# Design review of a minibinder against a Streptomyces winged helix domain-containing protein

A glutamate on a strand was the most distinctive residue of the site, offering a binder both a charged side chain and a backbone open to hydrogen bonding. It belonged to the target, a winged helix domain-containing protein from Streptomyces.

Target sequence, possibly a single domain of the protein: MSPRSANQSVGRMVPSLPYIDAVPVDGGLRVRLTTARAVLDVGDDTVTLSAAGSTFEFAPAAEAVLRPLVDGRTVDLAALADAAGLVLEDVAGLVQELVAGQAATVGSLL

Starting minibinder, 63 residues: MSRKEKKRIIIAMLKVKSKEYGINPLNLGPVLRMMLRVLDEDPEKLDEYMDEELREEKERRAQ

In silico complex, binder last:
């Protein structure tokens, strides 16, 4: 009835456990893109990320989240949210989209 | 009409309607893909379906 995931772990999450099904709203979770060849197209009304054979469309506010990642950085969700002036939940949702599209990887020990 | 031109139109509508609903959705991909299908299959309903999606997004944010 209540399927359990890695949330049974005491303390830190196990680094080898994949986050492919859900990105938790956890400011300590770190993020990076899976490719060094990502293109960010900043328009007036959208920001489009082209990565891993897919395109992702976001509101312009997403540039502040995506730019550090496109530059090759590994950054935690809290730092991305703070820098972008965005709610952590929204940043986690954005990152979930990227993970689902295989454009990003996440982990507490990245 | 090209897919790029369709996207531009949908995004322009989303910008206006998002202001009317008082929300600013960050992830545009899912709504954009849905509205592209609406425009291809039932274009006279685009305005109605976009309103429905934004009302649902507003409700999700209120939780």
């Amino acid at each position: 009835m209540s399927p359990r995931s890695a949330n049974q772990s005491v303390g830190r999450m196990v680094p080898s456990l994949p986050y492919i099904d859900a990105v938790p709203v956890d400011g300590g979770l770190r993020v990076r893109l899976t490719t060094a060849r990502a293109v960010l197209d900043v328009g007036d009304d959208t920001v489009t990320l082209s990565a891993a054979g897919s395109t992702f469309e976001f509101a312009p506010a997403a540039e502040a989240v995506l730019r550090p990642l496109v530059d090759g950085r590994t950054v935690d969700l809290a730092a991305l949210a703070d820098a972008a002036g965005l709610v952590l939940e929204d940043v986690a949702g954005l990152v979930q989209e990227l993970v689902a599209g295989q454009a990003a990887t996440v982990g507490s020990l990245l | 009409m090209s897919r790029k031109e369709k996207k531009r139109i949908i995004i322009a509508m989303l910008k206006v309607k998002s202001k009317e609903y008082g929300i600013n959705p960050l992830n545009l991909g899912p709504v954009l893909r849905m509205m592209l299908r609406v425009l291809d299959e039932d274009p006279e309903k685009l305005d109605e379906y976009m309103d429905e999606e934004l009302r649902e997004e507003k409700e999700r944010r209120a939780q």

Nothing was measured in the laboratory: the structures were predicted, and each outcome was judged by a computed score.

In the starting model that glutamate, target Glu57, formed a salt bridge with binder Lys7 and backbone hydrogen bonds with binder Leu28 and Gly29. Nearby, binder Leu26 lay in a largely hydrophobic patch, while binder Lys15 and Arg33 paired with target Asp45 and Glu97, respectively. Each candidate carried replacements in the binder and was compared with the working design, the best up to that point.

Candidate 1. Leucine 26 to proline, with arginine 61 to alanine, was predicted to destabilize the complex greatly. Leu26, in the binder's second helix, had hydrogen bonded backbone to backbone with target Ala59 and rested against target Ala61, Ala62, Leu86, Asp90 and Leu94. Arg61, in the third helix, had only grazed target Asp90. The candidate could not be placed reliably. Proline lacks both an amide hydrogen and leucine's reach, making it the likelier cause.

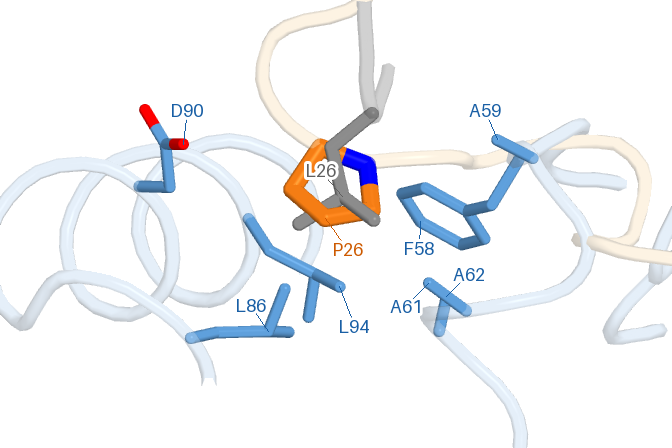
Leucine 26 to proline, overlaid on the earlier pose near target Ala59, Leu86 and Leu94, with the old side chain gray, the new one orange and target residues blue. Only one of the repeated predictions is pictured each time, with dashes for its possible hydrogen bonds; the text follows the consensus of the predictions, so the two can differ.

Candidate 2. Lysine 7 to arginine and valine 16 to glutamate were together computed to be favorable, and both entered the working design. The pose shifted, and position 7 in the first helix left target Glu57 for a salt bridge with target Asp45 and a hydrogen bond to the backbone of target Asp44. Arginine's broad guanidinium group plausibly suited this acidic loop, while position 16 had no lasting contact before or after. Binder Arg3 took over from Lys15 in pairing with Asp45, binder Ile11 moved onto target Pro60, and binder Asn24 gained a hydrogen bond to the backbone of target Asp90.

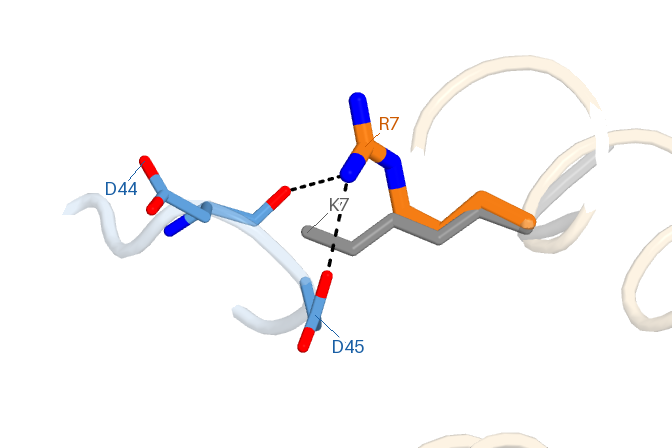
Lysine 7 to arginine beside target Asp44 and Asp45, with the old binder overlaid on the new pose.

Candidate 3. Arginine 8 to lysine plus leucine 14 to histidine was far inferior by the score. Neither first-helix position had held a steady contact; afterward Lys8 just brushed target Asp45 and His14 still had none. However, binder Arg3 lost its salt bridge to Asp45, and binder Arg7 its packing against that loop. A polar histidine may have disturbed how the helix sat within the binder.

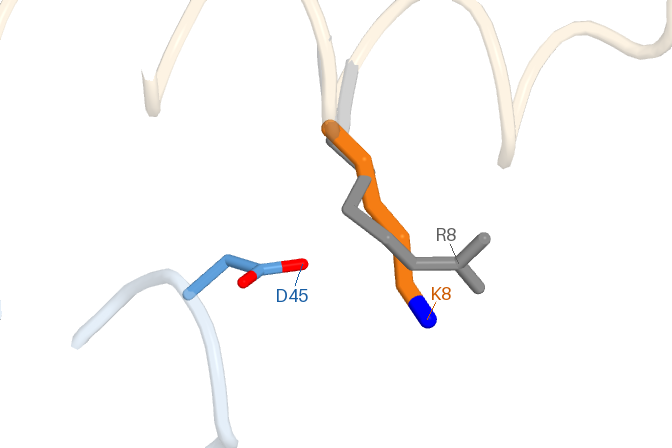
Arginine 8 to lysine near target Asp45, with the old binder overlaid on the new pose.

Candidate 4. Arginine 3 to glutamate, paired with arginine 8 to lysine, was expected to hurt badly. Binder Arg3 had formed a salt bridge with target Asp45, whereas Arg8 had no regular partner. No dependable pose emerged, but repulsion between the new glutamate and the target's acidic loop was a reasonable inference.

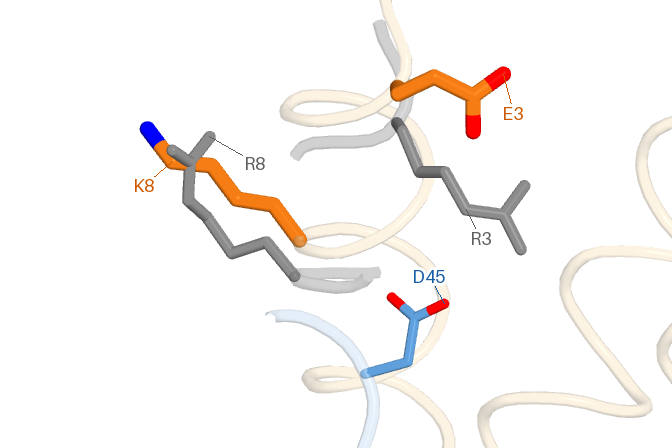
Arginine 3 to glutamate and arginine 8 to lysine, shown with target Asp45.

Candidate 5. Changing arginine 3 to histidine and asparagine 24 to lysine was computed to be highly unfavorable. Histidine, shorter and mostly neutral, was unlikely to preserve the salt bridge to target Asp45. Asn24, in a binder loop, had fitted against target Asp90 and Gly93, where a long lysine might not reproduce its hydrogen bond. The binder's placement became uncertain, and either replacement could have been responsible.

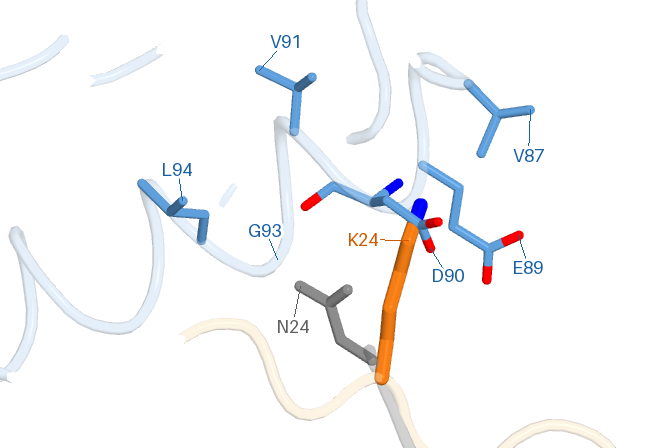
Asparagine 24 to lysine, overlaid on the earlier pose near target Glu89, Asp90 and Gly93.

Candidate 6. Arginine 7 to asparagine with asparagine 27 to arginine was predicted to destabilize the complex severely. Binder Arg7 had held target Asp44 and Asp45, while Asn27, in the second helix, had hydrogen bonded to the backbone of target Gly93 and leaned on target Glu97. The model found no trustworthy arrangement. Net charge was unchanged, which suggested that the location of each side chain mattered.

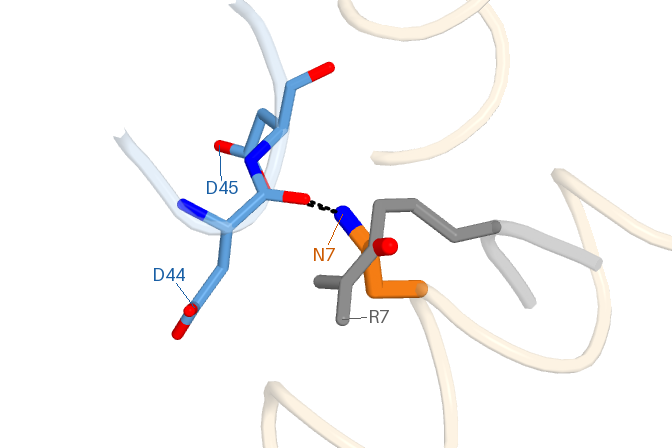
Arginine 7 to asparagine, shown with target Asp44 and Asp45.

Candidate 7. Arginine 7 to glutamine and leucine 26 to tryptophan gave a design far inferior by the score. Glutamine removed the charge facing target Asp45, and tryptophan may have been too bulky for leucine's place among target Ala61, Leu86 and Leu94. Without a reliable pose, neither explanation could be checked.

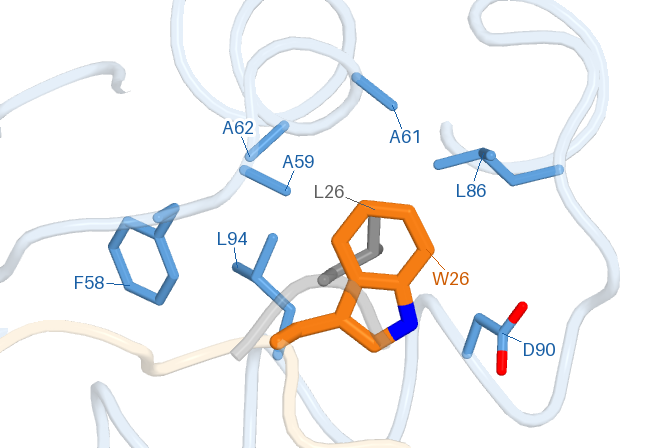
Leucine 26 to tryptophan among target Phe58, Ala59, Ala61, Leu86 and Leu94.

Candidate 8. Arginine 8 to lysine with isoleucine 23 to leucine was predicted to stabilize the complex greatly, and both replacements were carried forward. Neither position touched the target steadily before or after. Binder Leu32 gained packing against target Thr46 and binder Pro25 lost it against target Asp90, small changes that did not explain the result. Leu23 may have settled the loop leading into the second helix, although it was never tested alone. Lys8 was evidently tolerable here, which pointed suspicion at its partners in candidates 3 and 4.

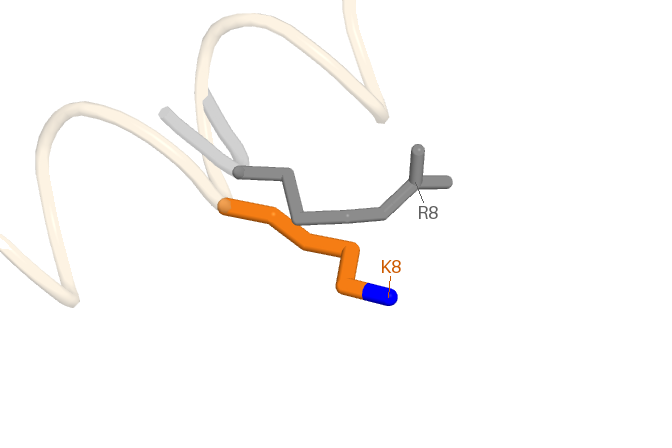
Arginine 8 to lysine, with no target residue near enough to be drawn.

Candidate 9. Arginine 3 to serine and arginine 7 to threonine were expected to hurt a great deal. Both arginines had formed salt bridges with target Asp45. Binder Ser3 scarcely reached it, and Thr7 hydrogen bonded to it but no longer engaged target Asp44. Short, neutral side chains appeared to be poor substitutes for long, charged ones at this loop.

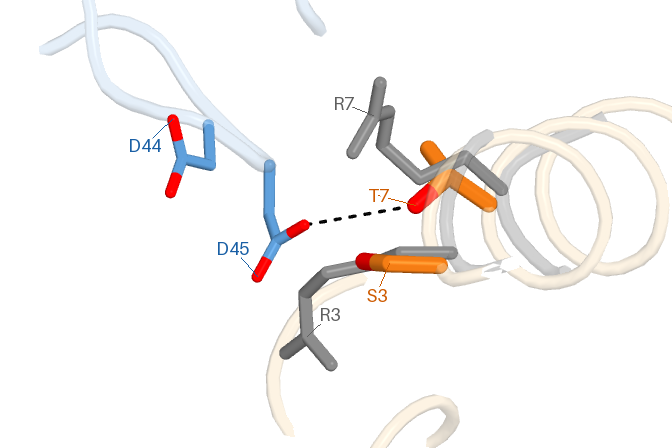
Arginine 7 to threonine and arginine 3 to serine beside target Asp44 and Asp45.

Candidate 10. Arginine 3 to lysine plus asparagine 24 to arginine was computed to be strongly unfavorable. Neither new side chain kept a stable contact, so the links from these positions to target Asp45 and Asp90 disappeared. The pose shifted, and binder Arg7 let go of target Asp44 and paired with target Glu57, much as Lys7 had at the start. Positive charge alone seemed insufficient to hold the working design's pose.

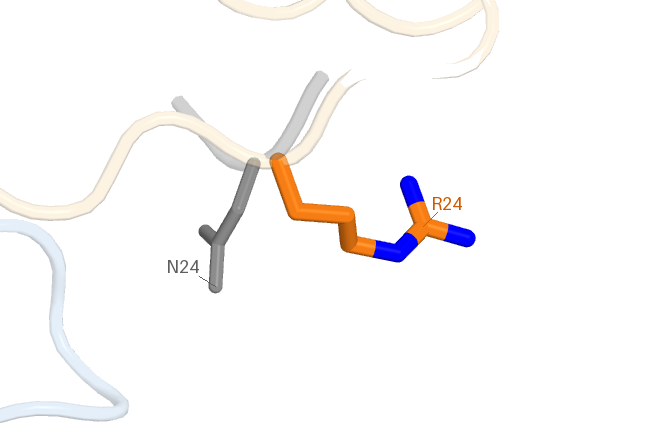
Asparagine 24 to arginine, with the old binder overlaid on the new pose and no target residue close enough to draw.

Candidate 11. With leucine 36 to phenylalanine and arginine 61 to methionine, the design was inferior by the score. Phe36, in the second helix, lay against target Asp45 as leucine had, although binder Arg7 lost its packing there. Binder Arg61 had formed a salt bridge with target Glu97 in the working design, and neutral methionine found no lasting contact. Either loss could have contributed.

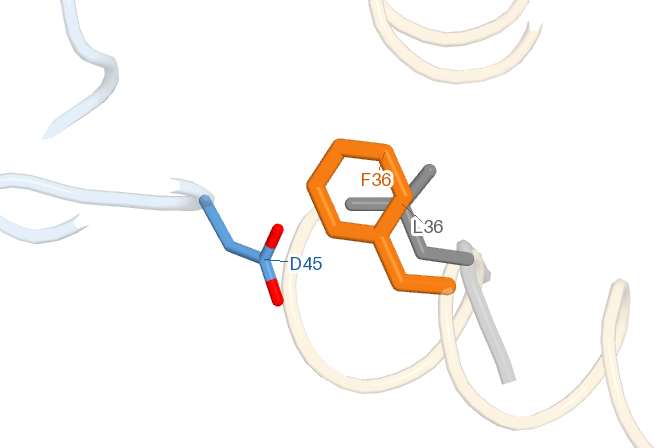
Leucine 36 to phenylalanine beside target Asp45.

Candidate 12. Leucine 32 to phenylalanine, with arginine 61 to leucine, was predicted to destabilize the complex substantially. Position 32, in the second helix, kept its contact with target Pro60 but traded target Thr46 for Asp45. Binder Arg7 lost its salt bridge to Asp45 and binder Ile11 came off Pro60, suggesting that the ring crowded its neighbors. Binder Leu61 also gave up the salt bridge to target Glu97.

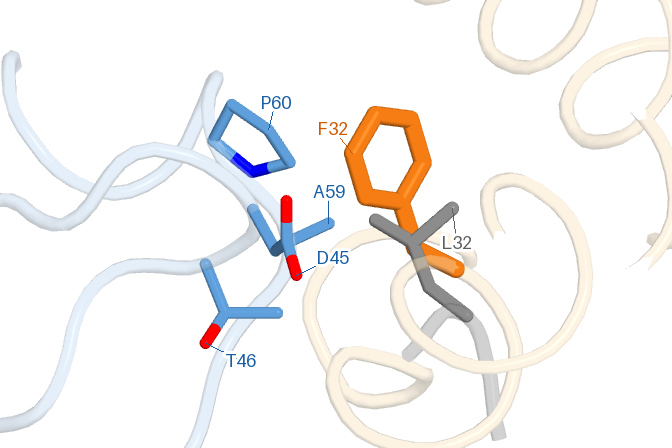
Leucine 32 to phenylalanine among target Asp45, Thr46, Ala59 and Pro60.

Candidate 13. Replacements of arginine 7 to asparagine and arginine 33 to valine were expected to hurt severely. In the working design, binder Arg7 paired with target Asp45 and Arg33, in the second helix, with target Glu57. No convincing pose remained, probably because two acidic parts of the site lost a partner at once.

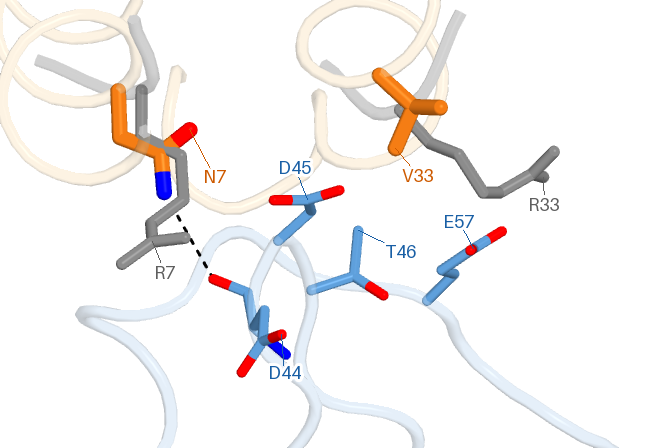
Arginine 7 to asparagine and arginine 33 to valine, shown with target Asp44, Asp45, Thr46 and Glu57.

Candidate 14. Arginine 3 to lysine together with arginine 33 to tyrosine was far inferior by the score. The arginines had paired with target Asp45 and Glu57, respectively, and the candidate could not be positioned with confidence. Tyrosine offered no positive charge, and Lys3 had failed to hold Asp45 in candidate 10, so both replacements were suspect.

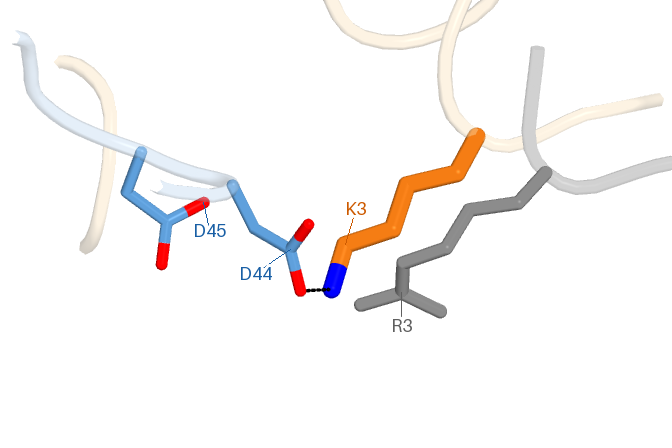
Arginine 3 to lysine, shown with target Asp44 and Asp45.

Candidate 15. Arginine 7 to glutamate and arginine 33 to glutamate were computed to be very unfavorable. Both reversed the charge of a residue that had formed a salt bridge, with target Asp45 and Glu57 respectively. The prediction gave no credible placement, consistent with repulsion from an acidic surface.

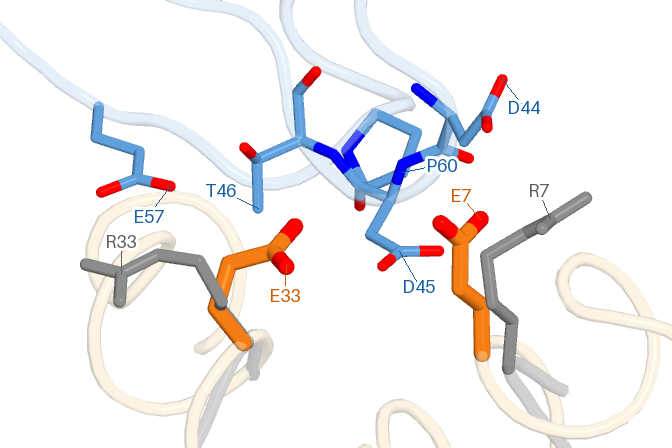
Arginine 7 to glutamate and arginine 33 to glutamate, overlaid on the earlier pose near target Asp44, Asp45 and Glu57.

Candidate 16. Asparagine 27 to alanine plus valine 38 to alanine was expected to hurt. Binder Ala27 still touched target Glu97 but could not supply asparagine's hydrogen bond to the backbone of target Gly93. Position 38, farther along the second helix, stayed out of steady contact, and binder Pro25 regained packing against target Asp90. The missing hydrogen bond was the simplest explanation, though weaker packing within the binder was also possible.

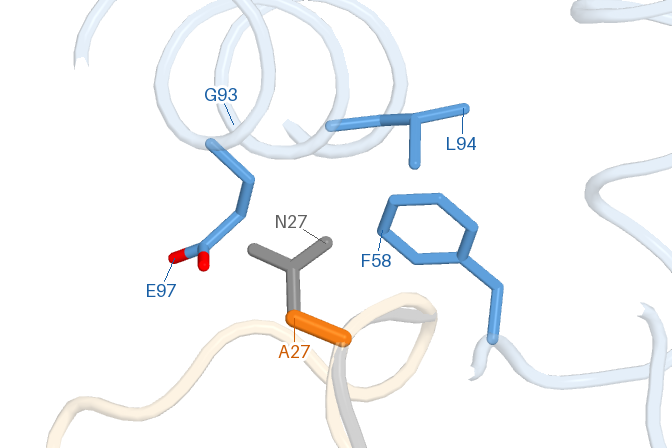
Asparagine 27 to alanine among target Phe58, Gly93, Leu94 and Glu97.

Candidate 17. Isoleucine 11 to tyrosine with arginine 61 to tyrosine was predicted to destabilize the complex. Position 11, in the first helix, moved from target Pro60 to Ala59, while binder Arg7 lost its salt bridge to target Asp45 and binder Leu32 left target Thr46. Binder Tyr61 met target Glu97 through packing and a hydrogen bond in place of a salt bridge. Extra bulk at one position and lost charge at the other were both plausible causes.

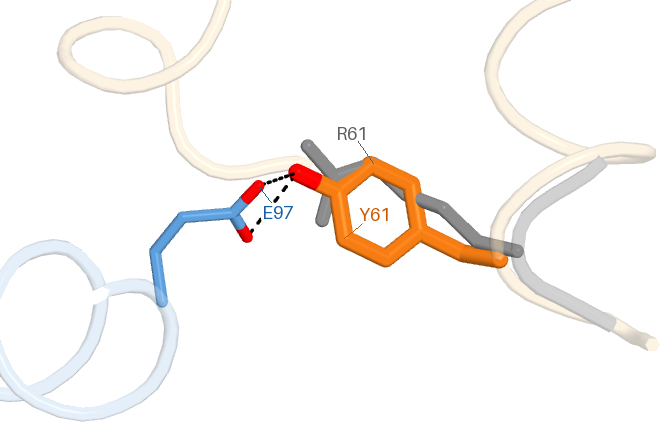
Arginine 61 to tyrosine beside target Glu97.

The best design overall was candidate 8, far superior to the start by the score and with a confidently predicted interface. It carried lysine 7 to arginine, arginine 8 to lysine, valine 16 to glutamate and isoleucine 23 to leucine.

Final sequence: MSRKEKRKIIIAMLKEKSKEYGLNPLNLGPVLRMMLRVLDEDPEKLDEYMDEELREEKERRAQ

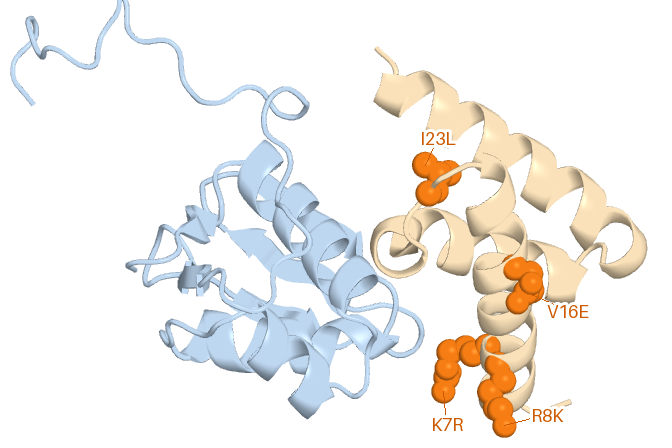
The whole final complex, with the target pale blue, the binder pale orange and the side chains that differ from the start as orange spheres.

For this acidic site, the predictions favored well-placed arginines: binder Arg3 and Arg7 at the target's Asp44 and Asp45 loop, Arg33 at target Glu57, and Arg61 at target Glu97. At the center, binder Leu26 and Gly29 made backbone hydrogen bonds with target Ala59 and Glu57, while binder Asn24 and Asn27 offered compact polar groups to the backbone of target Asp90 and Gly93. The favored packing was aliphatic, with binder Leu26 against target Leu86 and Leu94, binder Ile11 and Leu32 against target Pro60, and binder Leu36 against target Asp45.

The predictions disfavored candidates that shortened, neutralized or reversed those arginines, including those with lysine at position 3. They also disfavored candidates that replaced either asparagine, put proline at position 26, or brought aromatic rings into the packing positions. Because every candidate combined two replacements, these preferences remained inferences, and the largest predicted gain came from positions with no steady target contact at all.